Q: What is the target, and how does the starting design sit on it?

A: The target is the regulatory protein RecX from Neptuniibacter, possibly just one domain of it, and the design is an 88-residue minibinder. All structures here are computed, and the effect of each substitution is inferred from a structure prediction rather than measured.

Target sequence: MAEKEYSENELLRKAIDLLSRREYSKAELALKFERLASQQTSEAVLHRLEELGYQSEQRFVESFVRMRVSQGHGLVRIRFDLSRKGITDDLLNEVLEGLNIDWYGQARELYARKYTDPLDVKDYKGKAKRMRFMAQRGYTMDEIHYAMDAESGA

Starting design: MRRRRKRKNSELSQFLLANIESGDPDIFDSEVSSGEEYKSLFSKLSLEELAELRRKVRAKVAKTDDPDARRFFEALEEVYFEVKAEEE

A model of the two together, with the target as the first chain:
């Protein structure tokens, strides 16, 4: 279907509307602009949005981290997902310093929510399967062991 | 120079392998697709980790026409062969 080309002002207005609903990364907005305007217009609008304070990579990263934590994701997965969005490790680390997330506690919370039945100490296949699930969610082996040790009780 | 095993990258490789081996892998899905981001990630892996990841991803890509999975694999192979050439 044919799409009309947005002027700079039209694209800016659309972008401000998007940003009023949630934070976006520069990369996400660039992708949405790709079918609407030239690269030159898109870059001008992205620069303007950041200058005016409508768009912030730092706010986007903080919002993204909080959302993924609420979904039960661990840091390895969050870092992977953000890296694909062009977010530097330095920016992520800076944001994480301000949030003080308890990744070990997050691992225990997810594990307890997912697995309500105790694991038989001799069920090595079951143990490995649970560990793979937790690794897929982005938790480290130390965090996984910590989460699974809560089953020991006492 | 510190003599440590290659565990410093084990978190990323473990995550990727666990995802690839799942019934519904989603590491190929990307809202923003660029080979450069993938290459930056893969450069953090050892040759041994890259080799294992390459074998697993190749098997998955061979069974699909998903362009995102192909782009992931192409970036992975580029880094693998660059690292392999440097170590030989």
């Amino acid at each position: 279907m044919a799409e009309k080309e947005y002027s700079e002002n039209e694209l800016l207005r659309k972008a401000i509307d998007l940003l009023s609903r949630r934070e976006y990364s520069k990369a996400e907005l660039a992708l949405k602009f790709e079918r609407l305007a030239s690269q030159q217009t898109s870059e001008a609008v992205l620069h303007r949005l950041e200058e005016l304070g409508y768009q912030s990579e730092q706010r986007f990263v903080e919002s993204f981290v909080r959302m993924r934590v609420s979904q039960g994701h661990g840091l390895v997965r969050i870092r992977f997902d953000l890296s694909r969005k062009g977010i530097t490790d330095d920016l992520l680390n800076e944001v994480l310093e301000g949030l003080n997330i308890d990744w070990y506690g997050q691992a225990r919370e997810l594990y307890a929510r997912k697995y309500t039945d105790p694991l038989d100490v001799k069920d090595y296949k079951g143990k490995a399967k649970r560990m793979r699930f937790m690794a897929q969610r982005g938790y480290t082996m130390d965090e996984i062991h910590y989460a699974m040790d809560a089953e020991s009780g006492a | 120079m510190r003599r440590r095993r290659k565990r410093k990258n084990s978190e990323l490789s473990q995550f990727l392998l666990a995802n690839i081996e799942s019934g519904d892998p989603d590491i190929f899905d990307s809202e923003v697709s660029s080979g450069e981001e993938y290459k930056s990630l893969f450069s953090k892996l050892s040759l041994e980790e890259l080799a294992e990841l390459r074998r697993k991803v190749r098997a998955k890509v061979a069974k699909t026409d998903d362009p995102d999975a192909r782009r992931f694999f192409e970036a992975l192979e580029e880094v693998y062969f660059e690292v392999k050439a440097e170590e030989e």

The binder lays two helices and the loop between them over a mostly helical site. On its first helix, Phe15 rests against the target's Val76, Arg77, Phe80 and Gln136, flanked by contacts from Glu11, Gln14, Leu16, Ala18 and Asn19. The loop forms salt bridges with the target's Arg77 and Lys85 and backbone hydrogen bonds with its Arg84. The second helix covers the target's Phe80, Ser83 and Arg84 and pairs with its Asp89. This design is the current lead until a mutant outranks it.

Q: What does F15G do to the binder?

A: The mutant is predicted to bind far worse. Glycine removes the ring that lay against the target's Val76, Arg77, Phe80 and Gln136, and no reliable complex is modelled. The ring's broad nonpolar surface is probably needed there, though glycine may also loosen the helix.

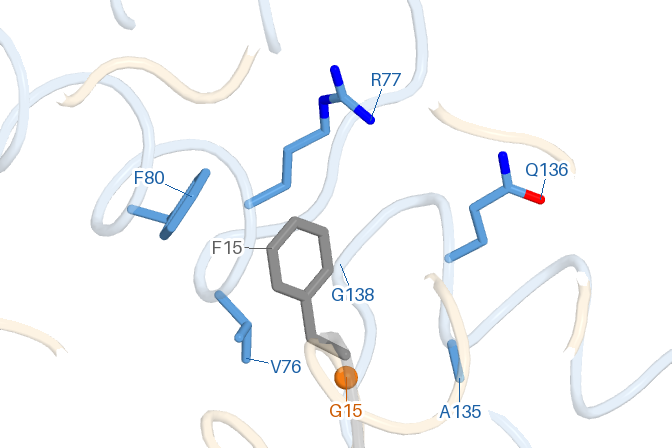
F15G on the earlier pose, with the old side chain in gray, the new residue in orange and target residues including Val76, Arg77, Phe80 and Gln136 in blue. Dashes in these pictures mark polar contacts in a single prediction; the discussion ignores those that don't recur across predictions.

Q: How about L16A, A18R and E37I together?

A: That mutant ranks far lower, with no trustworthy placement on the target. Alanine shortens the binder's Leu16, which touched the target's Phe80. Arginine puts a long, charged chain where little Ala18 met the target's Ala135 and Gln136, and isoleucine replaces the glutamate lying against the target's Ser83 and Arg84. Any of these could be responsible.

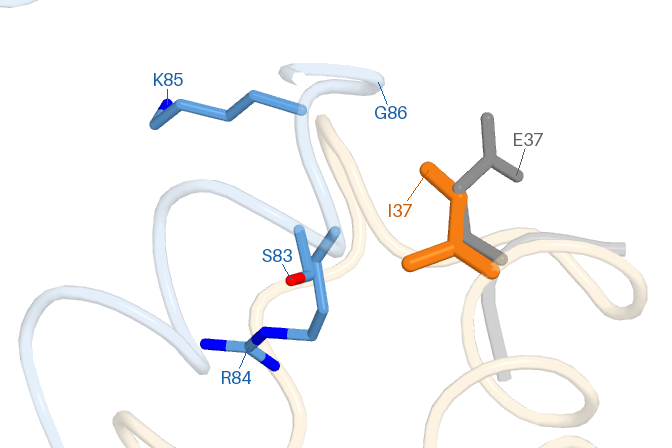
E37I laid onto the earlier pose, beside the target's Ser83, Arg84 and Lys85.

Q: And F15I with L41Q and K44I?

A: It is expected to be a much weaker binder, and its position on the target is uncertain. Isoleucine keeps position 15 hydrophobic but lacks the flat ring. In the second helix, glutamine makes Leu41's contact with the target's Phe80 and Ser83 more polar, while losing Lys44 removes the charge that paired with the target's Asp89.

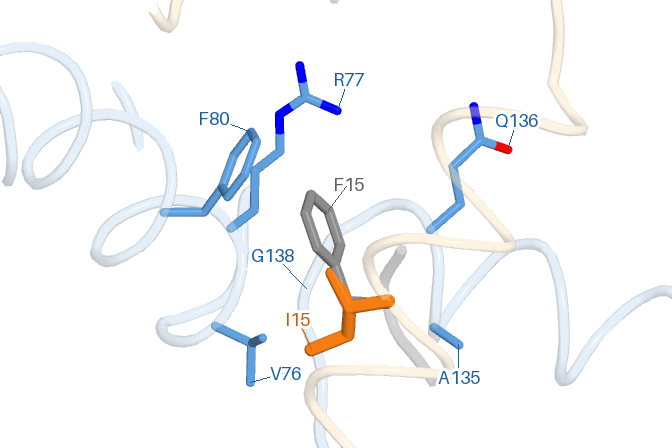
F15I on the earlier pose, among the target's Val76, Arg77, Phe80 and Gln136.

Q: What happens with Q14N, F15H and V32T?

A: The mutant comes out far behind in the prediction, without a convincing bound arrangement. Histidine keeps a ring at position 15, but a smaller, more polar one. Asparagine has less reach than Gln14, which touched the target's Met141, and threonine adds a hydroxyl where the loop's Val32 met the target's Ala27. Their separate effects are unknown.

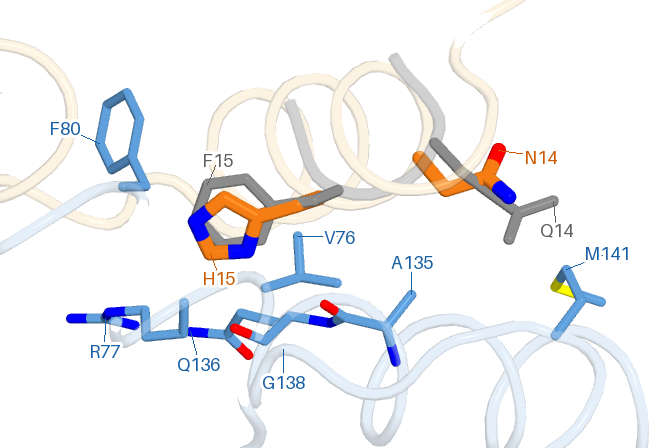
F15H and Q14N, with the target's Val76, Phe80, Gln136 and Met141.

Q: What about L16F, V32I and E37Y?

A: Together they are expected to hurt badly. Each enlarges a binder side chain already touching the target: Leu16 at Phe80, Val32 at Ala27, and Glu37 at Ser83 and Arg84. Crowding is plausible, but there is no dependable model of the complex to show it.

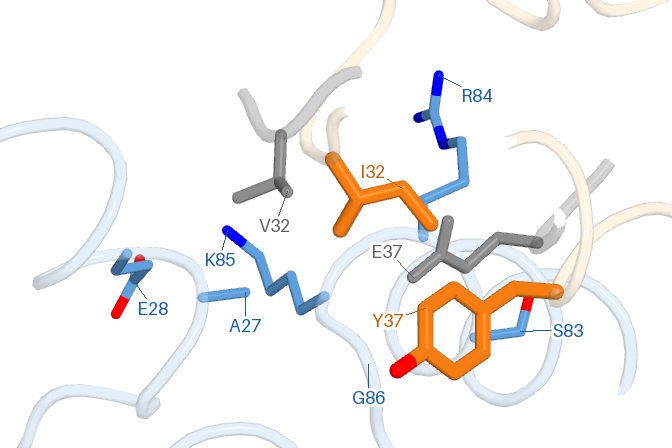
E37Y and V32I, near the target's Ala27, Glu28, Ser83 and Arg84.

Q: How does E31Y fare alone?

A: It is predicted to bind much worse. The loop's Glu31 formed a salt bridge with the target's Lys85, despite lying near the like charge of the target's Glu28. Tyrosine instead lies against the target's Ala27, Glu28, Leu31 and Lys85, with a backbone hydrogen bond to Arg84. The binder's Asn19 and Ser22 gain hydrogen bonds too, but its Asp26 loses the salt bridge to the target's Arg77, and its Leu41 leaves the target's Ser83. The new contacts apparently do not make up for the lost charge pairs.

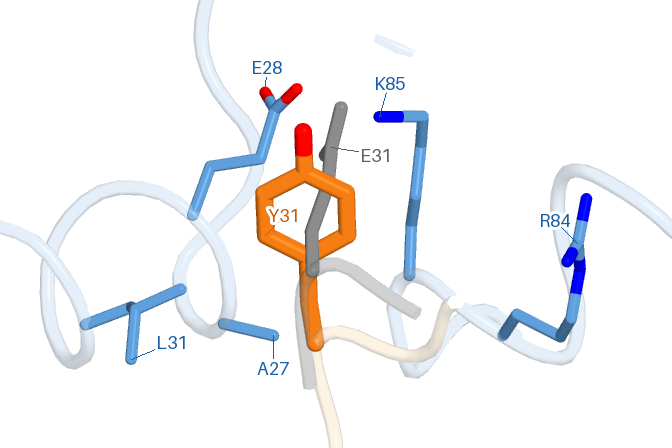
E31Y with the old binder laid onto the new pose, by the target's Glu28, Leu31, Arg84 and Lys85.

Q: And D26L, F28L and S30P, all in the loop?

A: The mutant ranks much lower and cannot be placed with confidence. Leucine cannot keep Asp26's salt bridge to the target's Arg77. The binder's Phe28 and Ser30 only grazed the target's Arg84, but a lost ring and a rigid proline could reshape the loop.

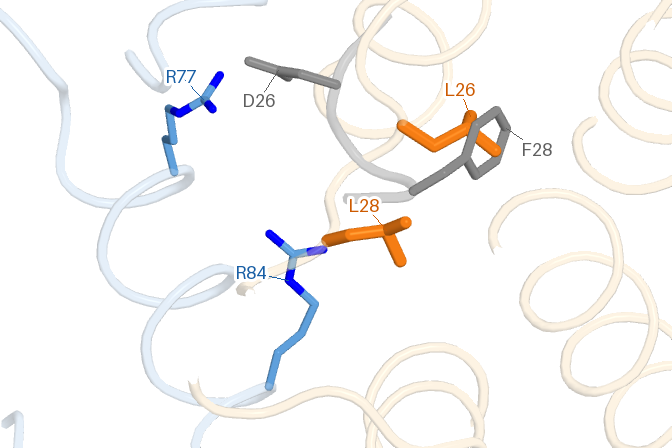
D26L and F28L on the earlier pose, with the target's Arg77 and Arg84.

Q: What does F15N do by itself?

A: It is expected to give a far weaker binder, with no credible docked structure. Asparagine's small polar amide is probably a poor replacement for a ring covering the target's Val76 and Phe80. As with glycine, changing this position alone is enough to undo the predicted fit.

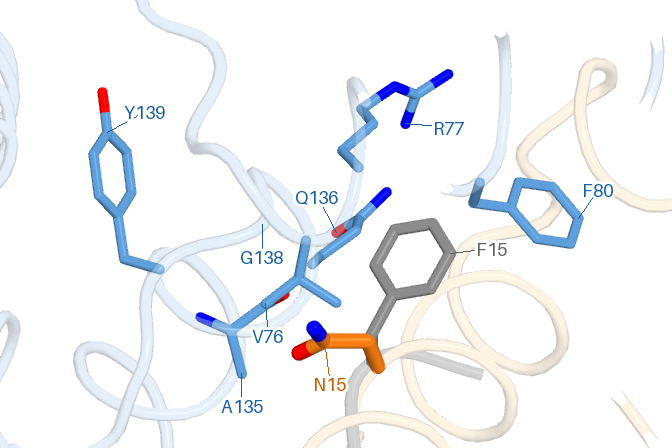
F15N on the earlier pose, facing the target's Val76, Arg77, Phe80 and Gln136.

Q: How do E11L, S22N and K44F turn out?

A: They come out well behind in the prediction, leaving the binding mode unclear. The binder's Glu11 rested on the target's Thr140, and its Ser22 just brushed the target's Gln136. Phenylalanine at position 44 cannot form the salt bridge to the target's Asp89. Swapping two charged residues for greasy ones may be the cost, but neither swap is isolated.

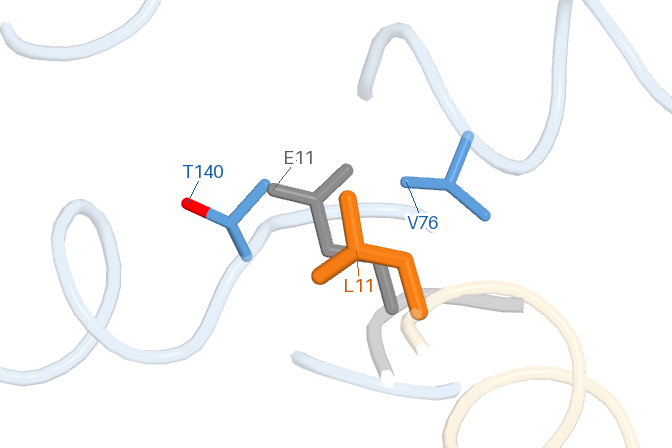
E11L, with the target's Val76 and Thr140.

Q: What about L12M, F15T and I27L?

A: This mutant is predicted to bind far worse and finds no reliable orientation. Threonine offers much less surface than Phe15, making it the natural suspect. Still, the binder's Leu12 lay at the edge of the target's Val76 and Phe80, and its Ile27 touched Phe80 while making a backbone hydrogen bond to Arg84, so those substitutions may contribute.

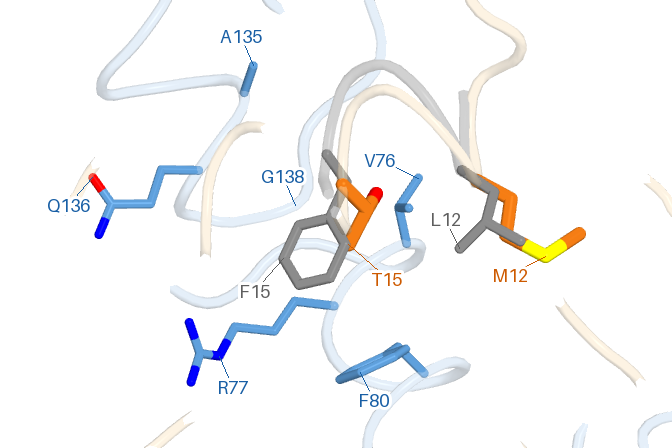
F15T and L12M on the earlier pose, near the target's Val76, Arg77 and Phe80.

Q: And E37G alone?

A: It is predicted to bind better and becomes the current lead. The second helix's Glu37 pressed against the target's Ser83 and Arg84 without forming a salt bridge, whereas glycine makes only light contact. The contacts do not explain the gain, though removing the side chain may relieve crowding. That would fit the isoleucine and tyrosine mutants, but both carried other substitutions.

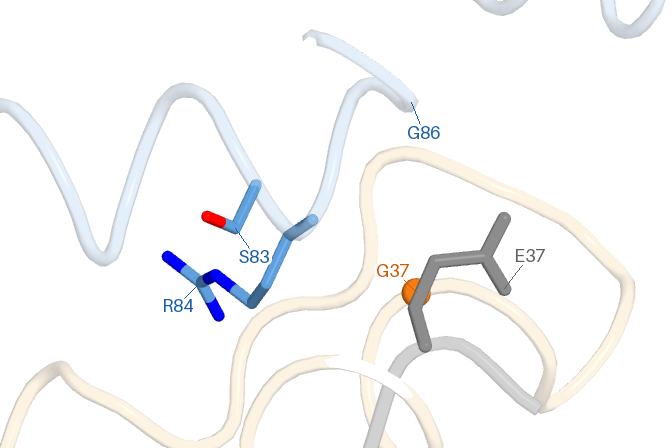
E37G, beside the target's Ser83, Arg84 and Gly86.

Q: What do N19A, S33A and L41A do on that background?

A: The mutant ranks higher, so all three carry forward into the current lead. The binder's Asn19 only skimmed the target's Arg77 and Gln136, and alanine retains a faint contact with Gln136. Position 33 loses its slight contact with the target's Leu31 and Glu34. Ala41 still meets the target's Phe80 but gives up leucine's reach to Ser83 and Arg84.

Meanwhile, the binder's unchanged Asp24 gains a salt bridge with the target's Arg77 and packs against and hydrogen bonds to its Gln136. The smaller side chains may let the loop settle differently, though none can be credited alone.

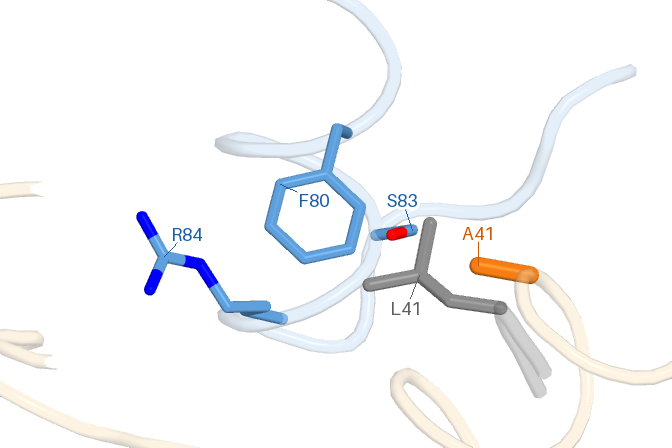
L41A, with the target's Phe80, Ser83 and Arg84.

Q: How about Q14I, L16N and S22R?

A: These are expected to hurt severely, and no confident complex emerges. In the binder's first helix, branched isoleucine replaces the glutamine on the target's Met141, and polar asparagine replaces the leucine on its Phe80. Arginine, replacing a serine barely in reach of the target's Gln136, also brings positive charge toward an arginine-rich surface.

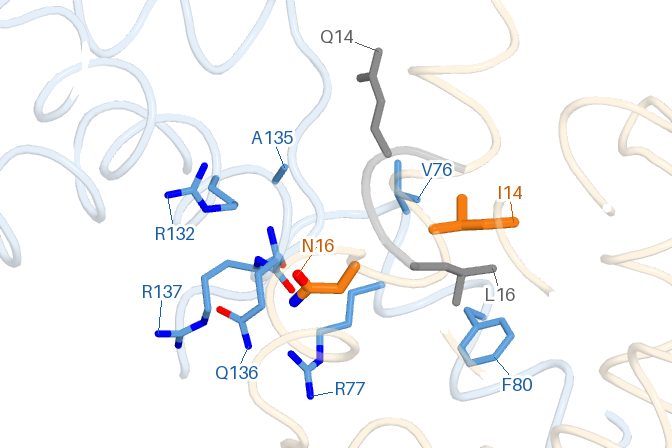
Q14I and L16N on the earlier pose, with target residues including Phe80, Arg132 and Gln136.

Q: And D24L, I27M and K44H?

A: The mutant falls far behind the current lead in the prediction. Leu24 keeps none of aspartate's contacts with the target's Arg77 and Gln136. Met27 loses the backbone hydrogen bond to the target's Arg84, and His44 only grazes the target's Asp89, where lysine made a salt bridge. The binder's Glu21 now touches the target's Arg132 and its Asp29 pairs with the target's Arg68, but these apparently cannot compensate.

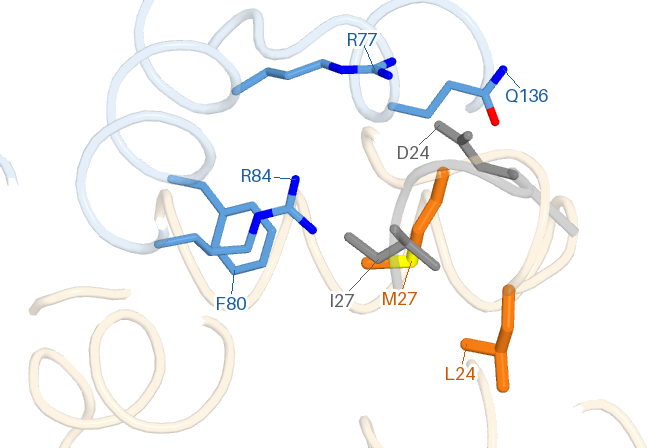
I27M and D24L, with the target's Arg77, Phe80, Arg84 and Gln136.

Q: What happens with D26E, V32S and A41V?

A: The mutant is expected to be a stronger binder and takes over as the current lead. Asp26 had been making only slight contact with the target's Arg77 and Arg84. The longer glutamate forms a salt bridge with Arg77 and a backbone hydrogen bond to Arg84. Ser32 gives up valine's packing on the target's Ala27 and Glu28 and sits lightly by its Arg84 and Lys85. Val41 extends alanine's contact with the target's Phe80 to Ser83 and Arg84, and the binder's Ala33 now rests on Arg84 too. Both charge pairing and packing could contribute.

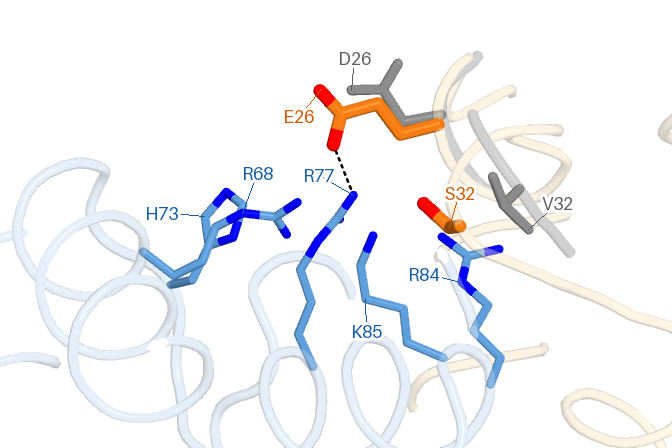
V32S and D26E with the old binder laid onto the new pose, near the target's Arg77, Arg84 and Lys85.

Q: Which design is best overall?

A: That mutant, which carries N19A, D26E, V32S, S33A, E37G and L41V relative to the start. It is predicted to bind far better than the starting design, with a confidently modelled interface.

Final design: MRRRRKRKNSELSQFLLAAIESGDPEIFDSESASGEGYKSVFSKLSLEELAELRRKVRAKVAKTDDPDARRFFEALEEVYFEVKAEEE

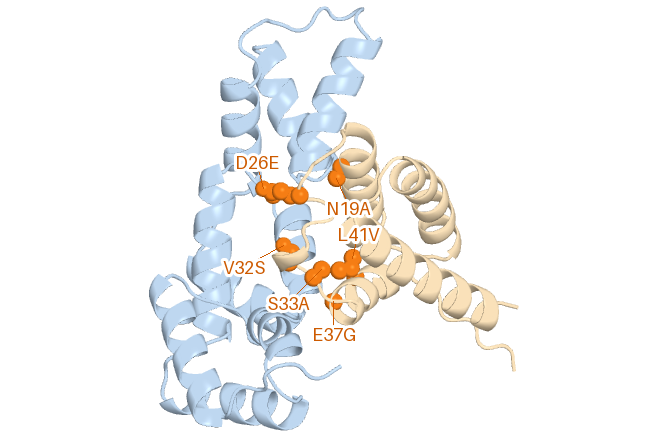
The whole final complex, with the target pale blue, the binder pale orange and side chains that differ from the start as orange spheres.

Q: So what does this target want from a binder?

A: The predictions favor phenylalanine at binder position 15, against the target's Val76, Arg77, Phe80 and Gln136, with Leu12, Leu16, Ile27 and Val41 adding nonpolar cover around Phe80. They favor acidic residues at binder positions 24 and 26 facing the target's Arg77, lysine at 44 facing its Asp89, and a loop whose backbone can hydrogen bond to its Arg84. Glycine is favored at position 37. Small residues at 19, 32 and 33 also appear in the best design, though their support, like that for most of these positions, comes from combined substitutions.

The predictions argue against shrinking Phe15 or making it polar, putting tyrosine at binder position 31 and, less certainly, trading the charged partners of the target's Arg77 and Asp89 for neutral side chains.